# A nanobody against the helical face of a DUF1330 protein

The surface in play is mostly helix, joined by loops and a little strand, and it mixes greasy side chains with charged ones. It belongs to a DUF1330 domain-containing protein from Alphaproteobacteria, and the binder is a nanobody. Every structure here is computed, and every verdict on binding comes from a prediction of the interface, not a measurement.

Target sequence: MTALQPSPDQIAAFLKADMDEPVCMVNLLKFRAEAAYDAGTPEAAEGLTGQAAYARYGAGVSKVFKKIGAKPVYFAPVQRFMIGTGDWDAVALAWYPSRRVFLEMPQRDDYRAIHYHRDAGLLHQDLIETTPGAI

Starting nanobody: QVQLVESGGGLVQAGGSLRLSCAASGRLFGLIAMGWFRQAPGKEREFVAVVWAADGSTDYAHSVKGRFTISRDNAKNTVYLQMNSLKPEDTAVYYCAVLGYFGKSLLLLYWGQGTQVTVSS

Predicted structure:
């Protein structure tokens, strides 16, 4: 099953949790082979890969992270599954000081301005909430 | 942008009732949910109640179940919170919240400015 956005049940469970507790979000990312920018965007004629488009989103969201106190924790390409199976291109971990900050990030004008790079680059993802660990 | 206007807060004696309203205005496509949170002095903001747009179903925090009722007027994009059998521990600022989609997958959560509810013993 592939997805780009949470289900109603997933949102409900998240909203019932303590909005002021920090979270670390684990992203399992599958990129488009070719970026899918809408016609009329500057990037539509650039011939970018999905990964390159997502990297532009990553650069933009890094600036937003500094303003809201969120932190990139880890980003790496998937090499192989040592146990289990899957079809993912990269793993990204991002720490947020609270669930509230995570939910409010998309309301920001500076985030909305760069979100289209994610839509262009990302084929689908799993987004997994975790409690921040000792690492 | 979506604007949320809350009303109905105030001072009430324990055992009393209040009804909160929250009207949403502006462009909101793909409405997912409308709900209420609260924050008591010195405490963290907590979930109170939600009504889901797709089927009208509701969920409540355990502490308010059976005493509070959330409802929605779909035509007016207005959510209500009927608060009965109020207790001093219900004293808080109550925030309206609206969750919806804009564009392909941009999930937005909007908050109201809050309305004070004070329950005296």
């Amino acid at each position: 099953m592939t997805a780009l956005q949470p289900s109603p049940d997933q949102i409900a469970a998240f909203l019932k949790a303590d909005m002021d507790e920090p979270v670390c979000m684990v992203n399992l990312l599958k990129f488009r082979a070719e970026a899918a920018y809408d016609a009329g965007t500057p990037e539509a004629a650039e011939g970018l890969t999905g990964q390159a488009a997502y990297a532009r989103y990553g650069a933009g969201v890094s600036k937003v992270f500094k303003k809201i106190g969120a932190k990139p924790v880890y980003f790496a390409p998937v090499q192989r599954f040592m146990i289990g199976t899957g079809d993912w291109d990269a793993v990204a971990l991002a720490w947020y000081p609270s669930r509230r900050v995570f939910l409010e990030m998309p309301q920001r004008d500076d985030y909305r301005a760069i979100h289209y790079h994610r839509d262009a680059g990302l084929l689908h993802q799993d987004l997994i909430e975790t409690t921040p660990g000792a690492i | 942008q979506v604007q949320l206007v809350e009303s109905g807060g105030g001072l009430v004696q324990a055992g009393g009732s209040l009804r909160l309203s929250c009207a949403a205005s502006g462009r909101l496509f793909g409405l997912i949910a409308m709900g209420w949170f609260r924050q008591a002095p010195g405490k963290e903001r907590e979930f109170v109640a939600v009504v889901w747009a797709a089927d009208g179903s509701t969920d409540y925090a355990h502490s308010v179940k059976g005493r509070f009722t959330i409802s929605r007027d779909n035509a007016k994009n207005t959510v209500y919170l009927q608060m009965n059998s109020l207790k001093p521990e219900d004293t808080a600022v109550y925030y309206c919240a609206v969750l919806g989609y804009f564009g392909k997958s941009l999930l937005l959560l909007y908050w109201g400015q809050g309305t004070q509810v004070t329950v005296s013993s």

Numbering runs sequentially along each chain, not by an antibody scheme. Swaps are always in the binder, and each variant is built on and compared with the running best.

## The middle of CDR3

What does L107Y do in CDR3?

Result: It ranks worse than the start, which remains the running best. Neither leucine nor the larger tyrosine yields a reliable pose, so contacts cannot explain the difference.

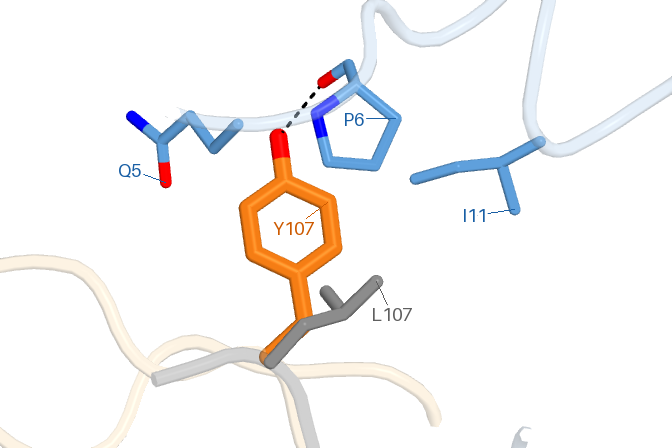
L107Y near target Gln5, Pro6 and Ile11, with the old side chain gray, the new one orange and target residues blue. Each close-up shows one of several predicted models, with close polar atoms joined by dashes; the text goes by what most predictions agree on, which may be fewer bonds.

How does the neighboring swap L106D fare?

Result: It is predicted to boost binding and becomes the running best. A confident pose appears, in which Asp106 forms a salt bridge with target Arg118, hydrogen-bonds to target Tyr111 and His115, and rests against that histidine. A carboxylate probably anchors the loop in this polar spot as leucine cannot.

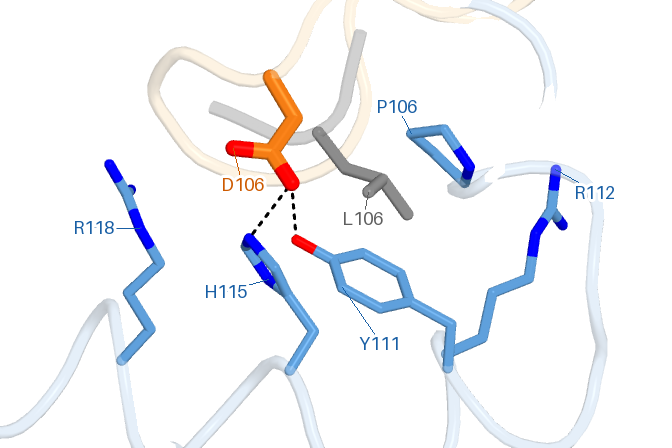
L106D with target Tyr111, His115 and Arg118.

What about G103F with L107E, both in CDR3?

Result: The pair ranks far lower, with no dependable pose. Binder Gly103 only grazes target His115 and Asp119, while Leu107 lies against target Pro6, Ile11 and Leu103. A charge on that greasy patch could be costly, as could a ring replacing flexible glycine.

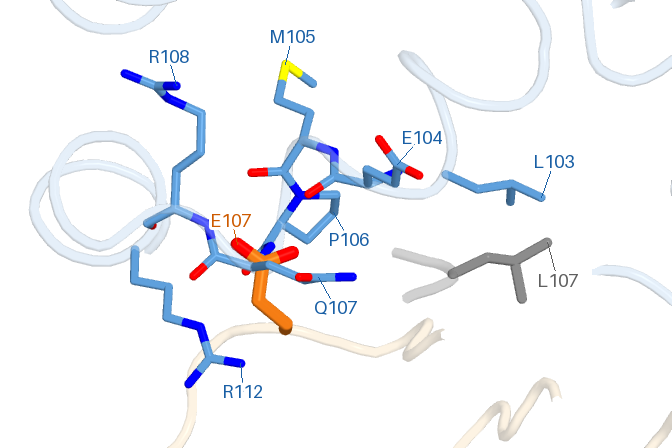
L107E laid onto the earlier pose, near target Leu103, Pro106 and Gln107.

## CDR2 and the length of CDR3

How do D59N in CDR2 and S105A and L107F in CDR3 work together?

Result: They score far below the running best, and the pose becomes uncertain. Asparagine lacks the charge for Asp59's salt bridge to target Lys16, and alanine lacks the hydroxyl for Ser105's hydrogen bond to target Arg118. Phenylalanine also enlarges position 107, so blame cannot be assigned.

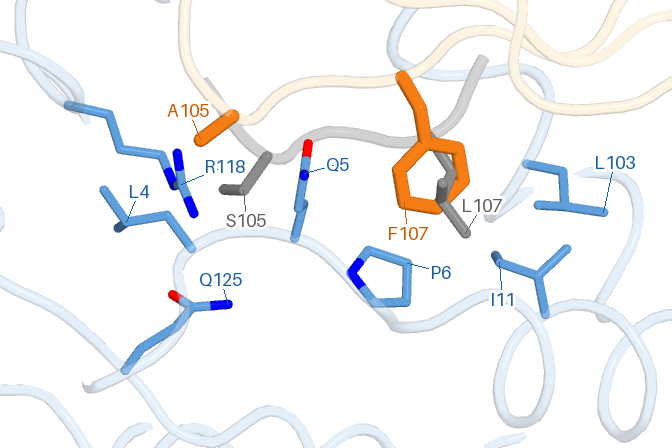
L107F and S105A with target Pro6, Ile11, Leu103 and Arg118.

What happens with Y101W, S105G and Y110I in CDR3?

Result: This variant ranks far worse and has no settled pose. In the running best, Tyr101 touches target Gln5, Ser105 bonds to target Arg118, and Tyr110 leans on target Gln107 while hydrogen-bonding to Arg112. Removing the hydroxyls may matter, though no swap is isolated.

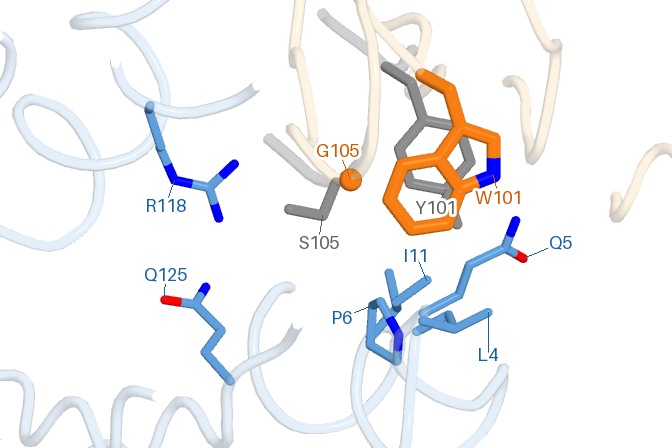
Y101W and S105G with target Gln5, Pro6 and Arg118.

And the consecutive CDR3 swaps L108E, L109M and Y110F?

Result: They are predicted to diminish binding sharply, and no convincing pose remains. Leu108 sits on target Pro106 and Gln107, where glutamate may be too polar. Leu109 holds target Leu103 through packing and a backbone-to-backbone hydrogen bond, and phenylalanine at 110 lacks the hydroxyl to reach target Arg112.

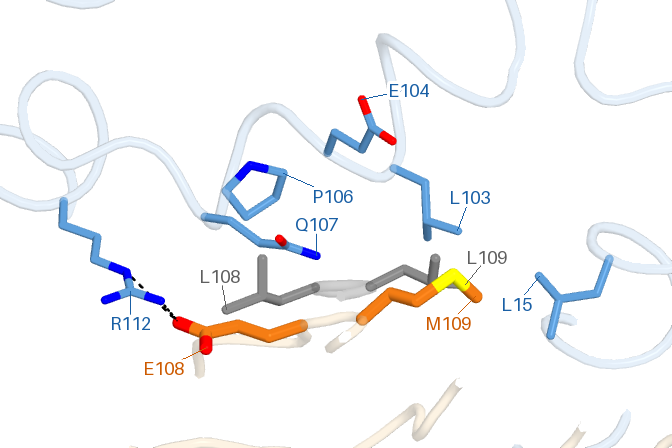
L109M and L108E with target Leu103, Pro106, Gln107 and Arg112.

What does L108M do alone?

Result: It ranks far lower, again without a trustworthy pose. Methionine is nonpolar like leucine and might be expected to cover target Pro106 and Gln107 too, so the contacts leave this drop unexplained.

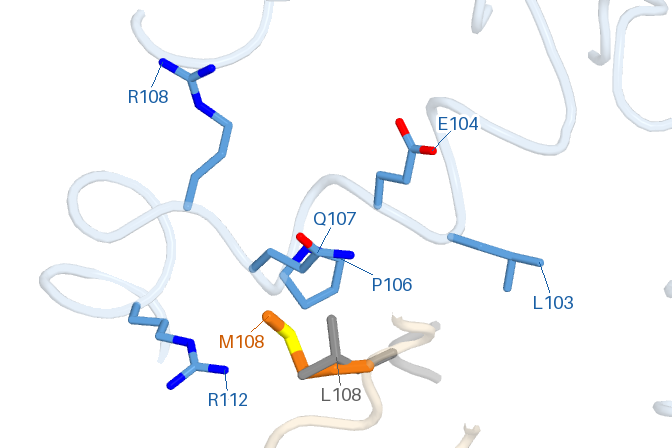
L108M laid onto the earlier pose, near target Pro106 and Gln107.

Where do the CDR3 swaps F102D and D106W lead?

Result: The variant scores far below the running best, with its placement in doubt. Binder Phe102 packs against target Pro106, Arg112 and His115, and aspartate offers much less nonpolar surface. Tryptophan at 106 cannot supply the salt bridge to target Arg118. Either loss could matter.

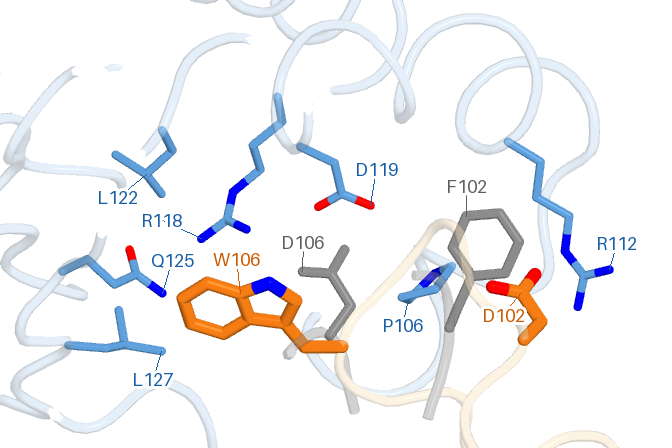
D106W and F102D laid onto the earlier pose, near target Pro106, Arg112 and Arg118.

## Positions 52 and 104 and the surrounding loops

What comes of W52F in CDR2 with K104R in CDR3?

Result: The pair ranks higher and is carried forward. Phe52 keeps tryptophan's contacts with target Pro8, Ile11 and Ala12. Like lysine, Arg104 lies against target Asp119 and near the like-charged Arg32. It trades a backbone hydrogen bond with target Gln5 for one with Asp119, and also bonds to the backbone of target Leu122 and Leu123.

Elsewhere, binder Tyr101 gains a hydrogen bond to target Gln5, and framework Arg45 loses one to target Asp20. Arginine's several hydrogen-bond donors may explain the gain, but the two swaps are not tested separately.

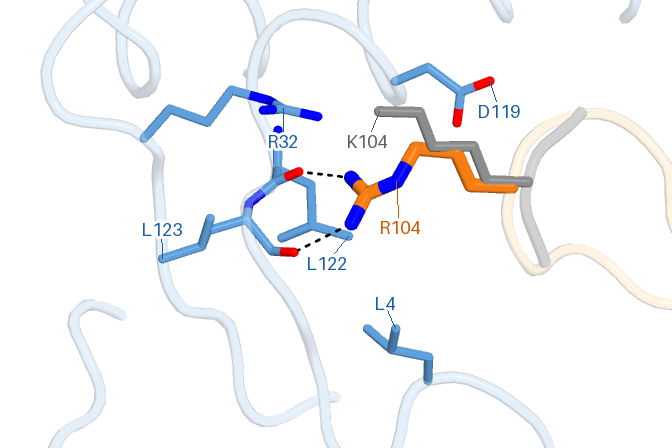
K104R with target Arg32, Asp119, Leu122 and Leu123.

How about F52W, R104W and L109D?

Result: They rank far worse, and the nanobody docks differently. Trp52 moves to target Leu15 and Lys16. Trp104 gives up arginine's bonds to target Leu122 and Leu123, settling among target Pro6, Phe102, Pro106, Tyr111 and His115. Asp109 has no lasting contact where leucine held target Leu103. Tryptophan at 52 suited the earlier pose, making the CDR3 swaps likelier causes.

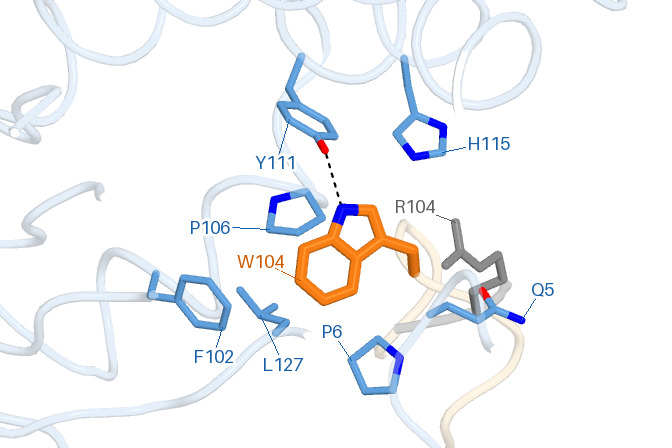
R104W with the old binder laid onto the new pose, near target Pro6, Phe102, Tyr111 and His115.

What is the effect of L108I in CDR3?

Result: It is predicted to diminish binding greatly. The pose changes, and Ile108 makes no steady contact where leucine covered target Pro106 and Gln107. Branching next to the backbone may alter the loop's shape.

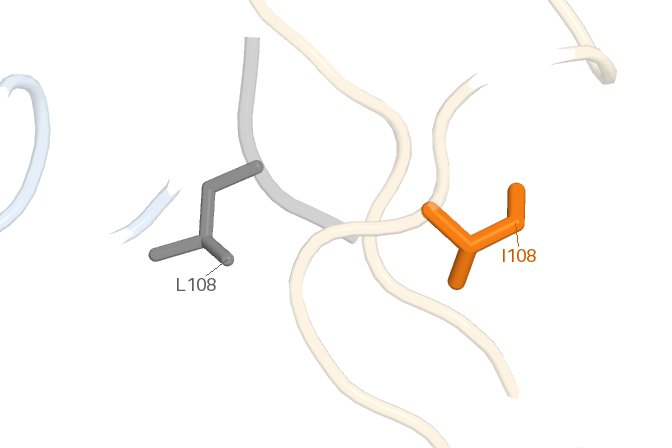
L108I with the old binder laid onto the new pose and no target residue close enough to draw.

## Across the CDR loops

How does I32V in CDR1 combine with F102L and L108Q in CDR3?

Result: The trio scores far below the running best and finds no reliable pose. Valine shortens a side chain touching target Ile11, and leucine replaces the ring lying on target Pro106, Tyr111, Arg112 and His115. Glutamine brings a polar group to the contact with target Pro106, one possible cost.

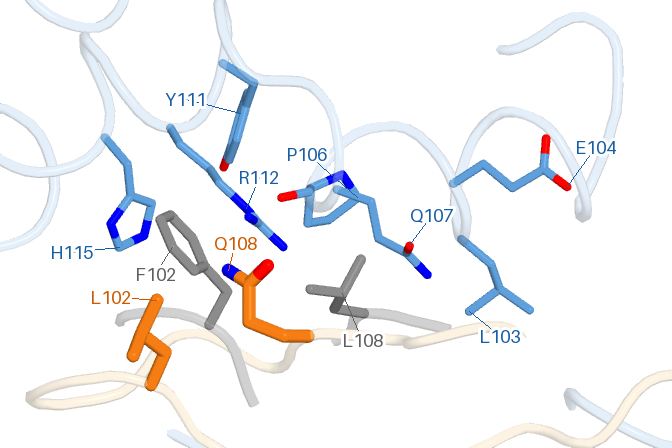
L108Q and F102L with target Pro106, Gln107, Tyr111 and His115.

What do D59N, Y101F and R104Y do?

Result: Together they rank far lower, leaving the pose unresolved. Each removes a polar group in use: Asp59's charge at target Lys16, Tyr101's hydroxyl near target Gln5, and Arg104's guanidinium by target Leu122 and Leu123. These losses may add up.

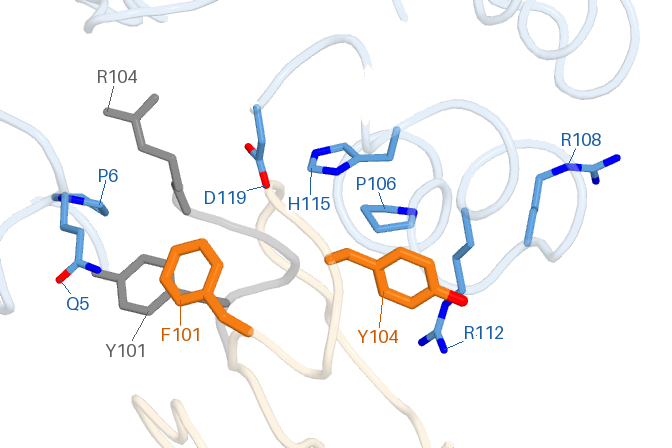
R104Y and Y101F laid onto the earlier pose, near target Gln5, Pro6 and Asp119.

What about F52W, F102L and D106L?

Result: This variant ranks far worse, with no confident pose. Positions 52 and 102 stay nonpolar, but leucine at 106 cannot make aspartate's bonds to target Tyr111, His115 and Arg118. That is the likeliest cause, since L106D alone established the pose.

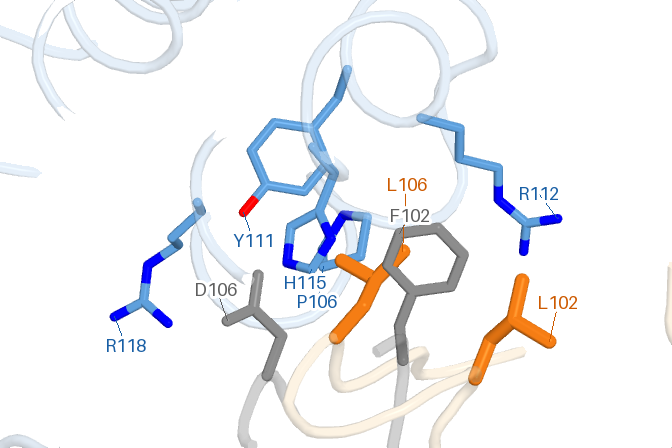
D106L and F102L laid onto the earlier pose, near target Tyr111, His115 and Arg118.

How does D55T in CDR2 fare with F102L and L108M?

Result: The combination scores above the running best and replaces it. Position 55 has no steady target contact before or after. Leu102 covers the same target residues as phenylalanine, and Met108 keeps target Pro106 and Gln107. Binder Ile32 loosens from target Ile11, Phe52 leaves target Ala12, and Tyr110 loses its bond to target Arg112.

The contacts do not account for the gain. L108M alone ranked far lower in an earlier design, so its effect apparently depends on the surrounding sequence.

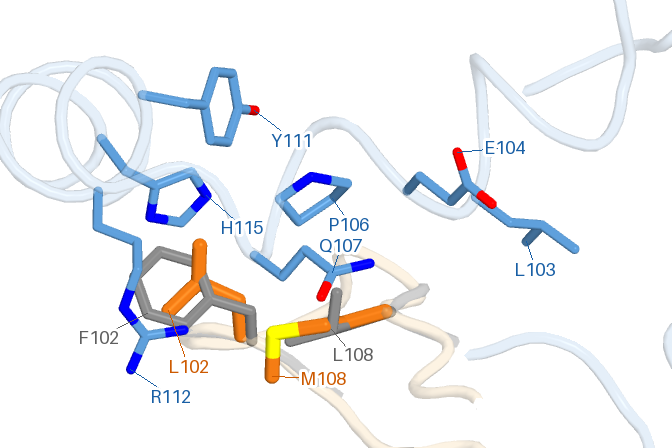
F102L and L108M with target Pro106, Gln107, Tyr111, Arg112 and His115.

What follows from I32V in CDR1, A54E in CDR2 and G100K in CDR3?

Result: They are predicted to boost binding and are kept. Position 32 brushes target Ile11 either way, while 54 and 100 make no steady target contact before or after. Binder Leu107 shifts its packing from target Leu103 to Ile11, and Tyr101 loses its hydrogen bond to target Gln5. Any benefit may be indirect, through loop shape or charge.

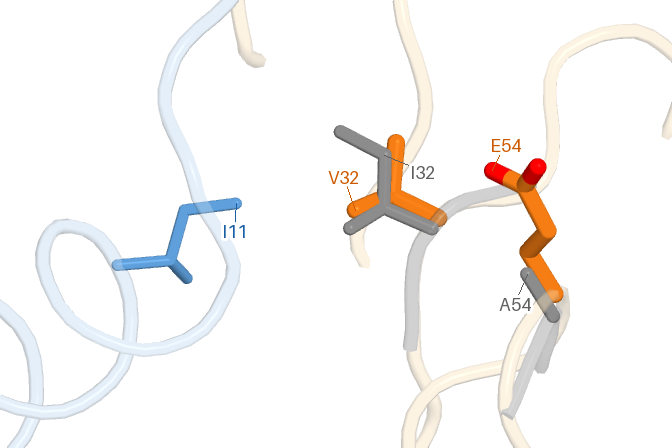
I32V and A54E, with target Ile11.

## The whole interface

That last variant is the overall best, ranking far above the start with a confident predicted interface. It carries I32V, W52F, A54E, D55T, G100K, F102L, K104R, L106D and L108M.

Final nanobody: QVQLVESGGGLVQAGGSLRLSCAASGRLFGLVAMGWFRQAPGKEREFVAVVFAETGSTDYAHSVKGRFTISRDNAKNTVYLQMNSLKPEDTAVYYCAVLKYLGRSDLMLYWGQGTQVTVSS

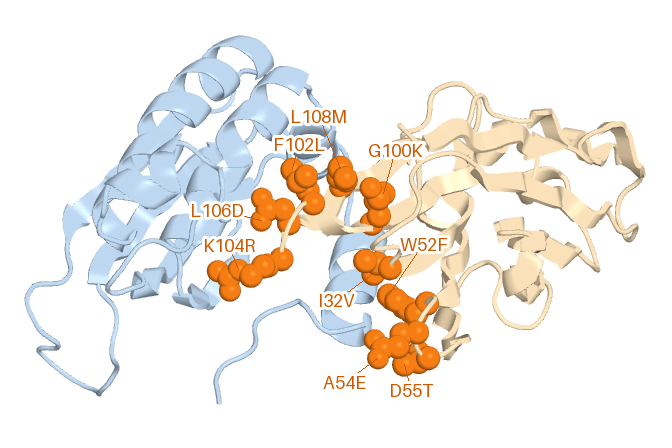
The final complex, with the target pale blue, the binder pale orange and side chains that differ from the start as orange spheres.

The predictions most clearly favor aspartate at binder position 106, facing target Tyr111, His115 and Arg118. They also support arginine at 104, reaching the backbone of target Leu122 and Leu123, and, less directly, Asp59 paired with target Lys16.

Around these polar anchors they favor nonpolar packing. Binder Phe52 and Leu107 cover target Ile11, leucine or phenylalanine at 102 meets target Pro106 and His115, and Leu109 holds target Leu103. Position 108 takes leucine or, in some settings, methionine. Framework Phe37 and Phe47 cover target Leu15.

The modelled results argue against removing the charges at 59, 104 and 106, adding acids at 102 or 107 to 109, and placing tyrosine at 107 or isoleucine at 108. Only the last two were tested as single swaps, so the other cautions are less certain.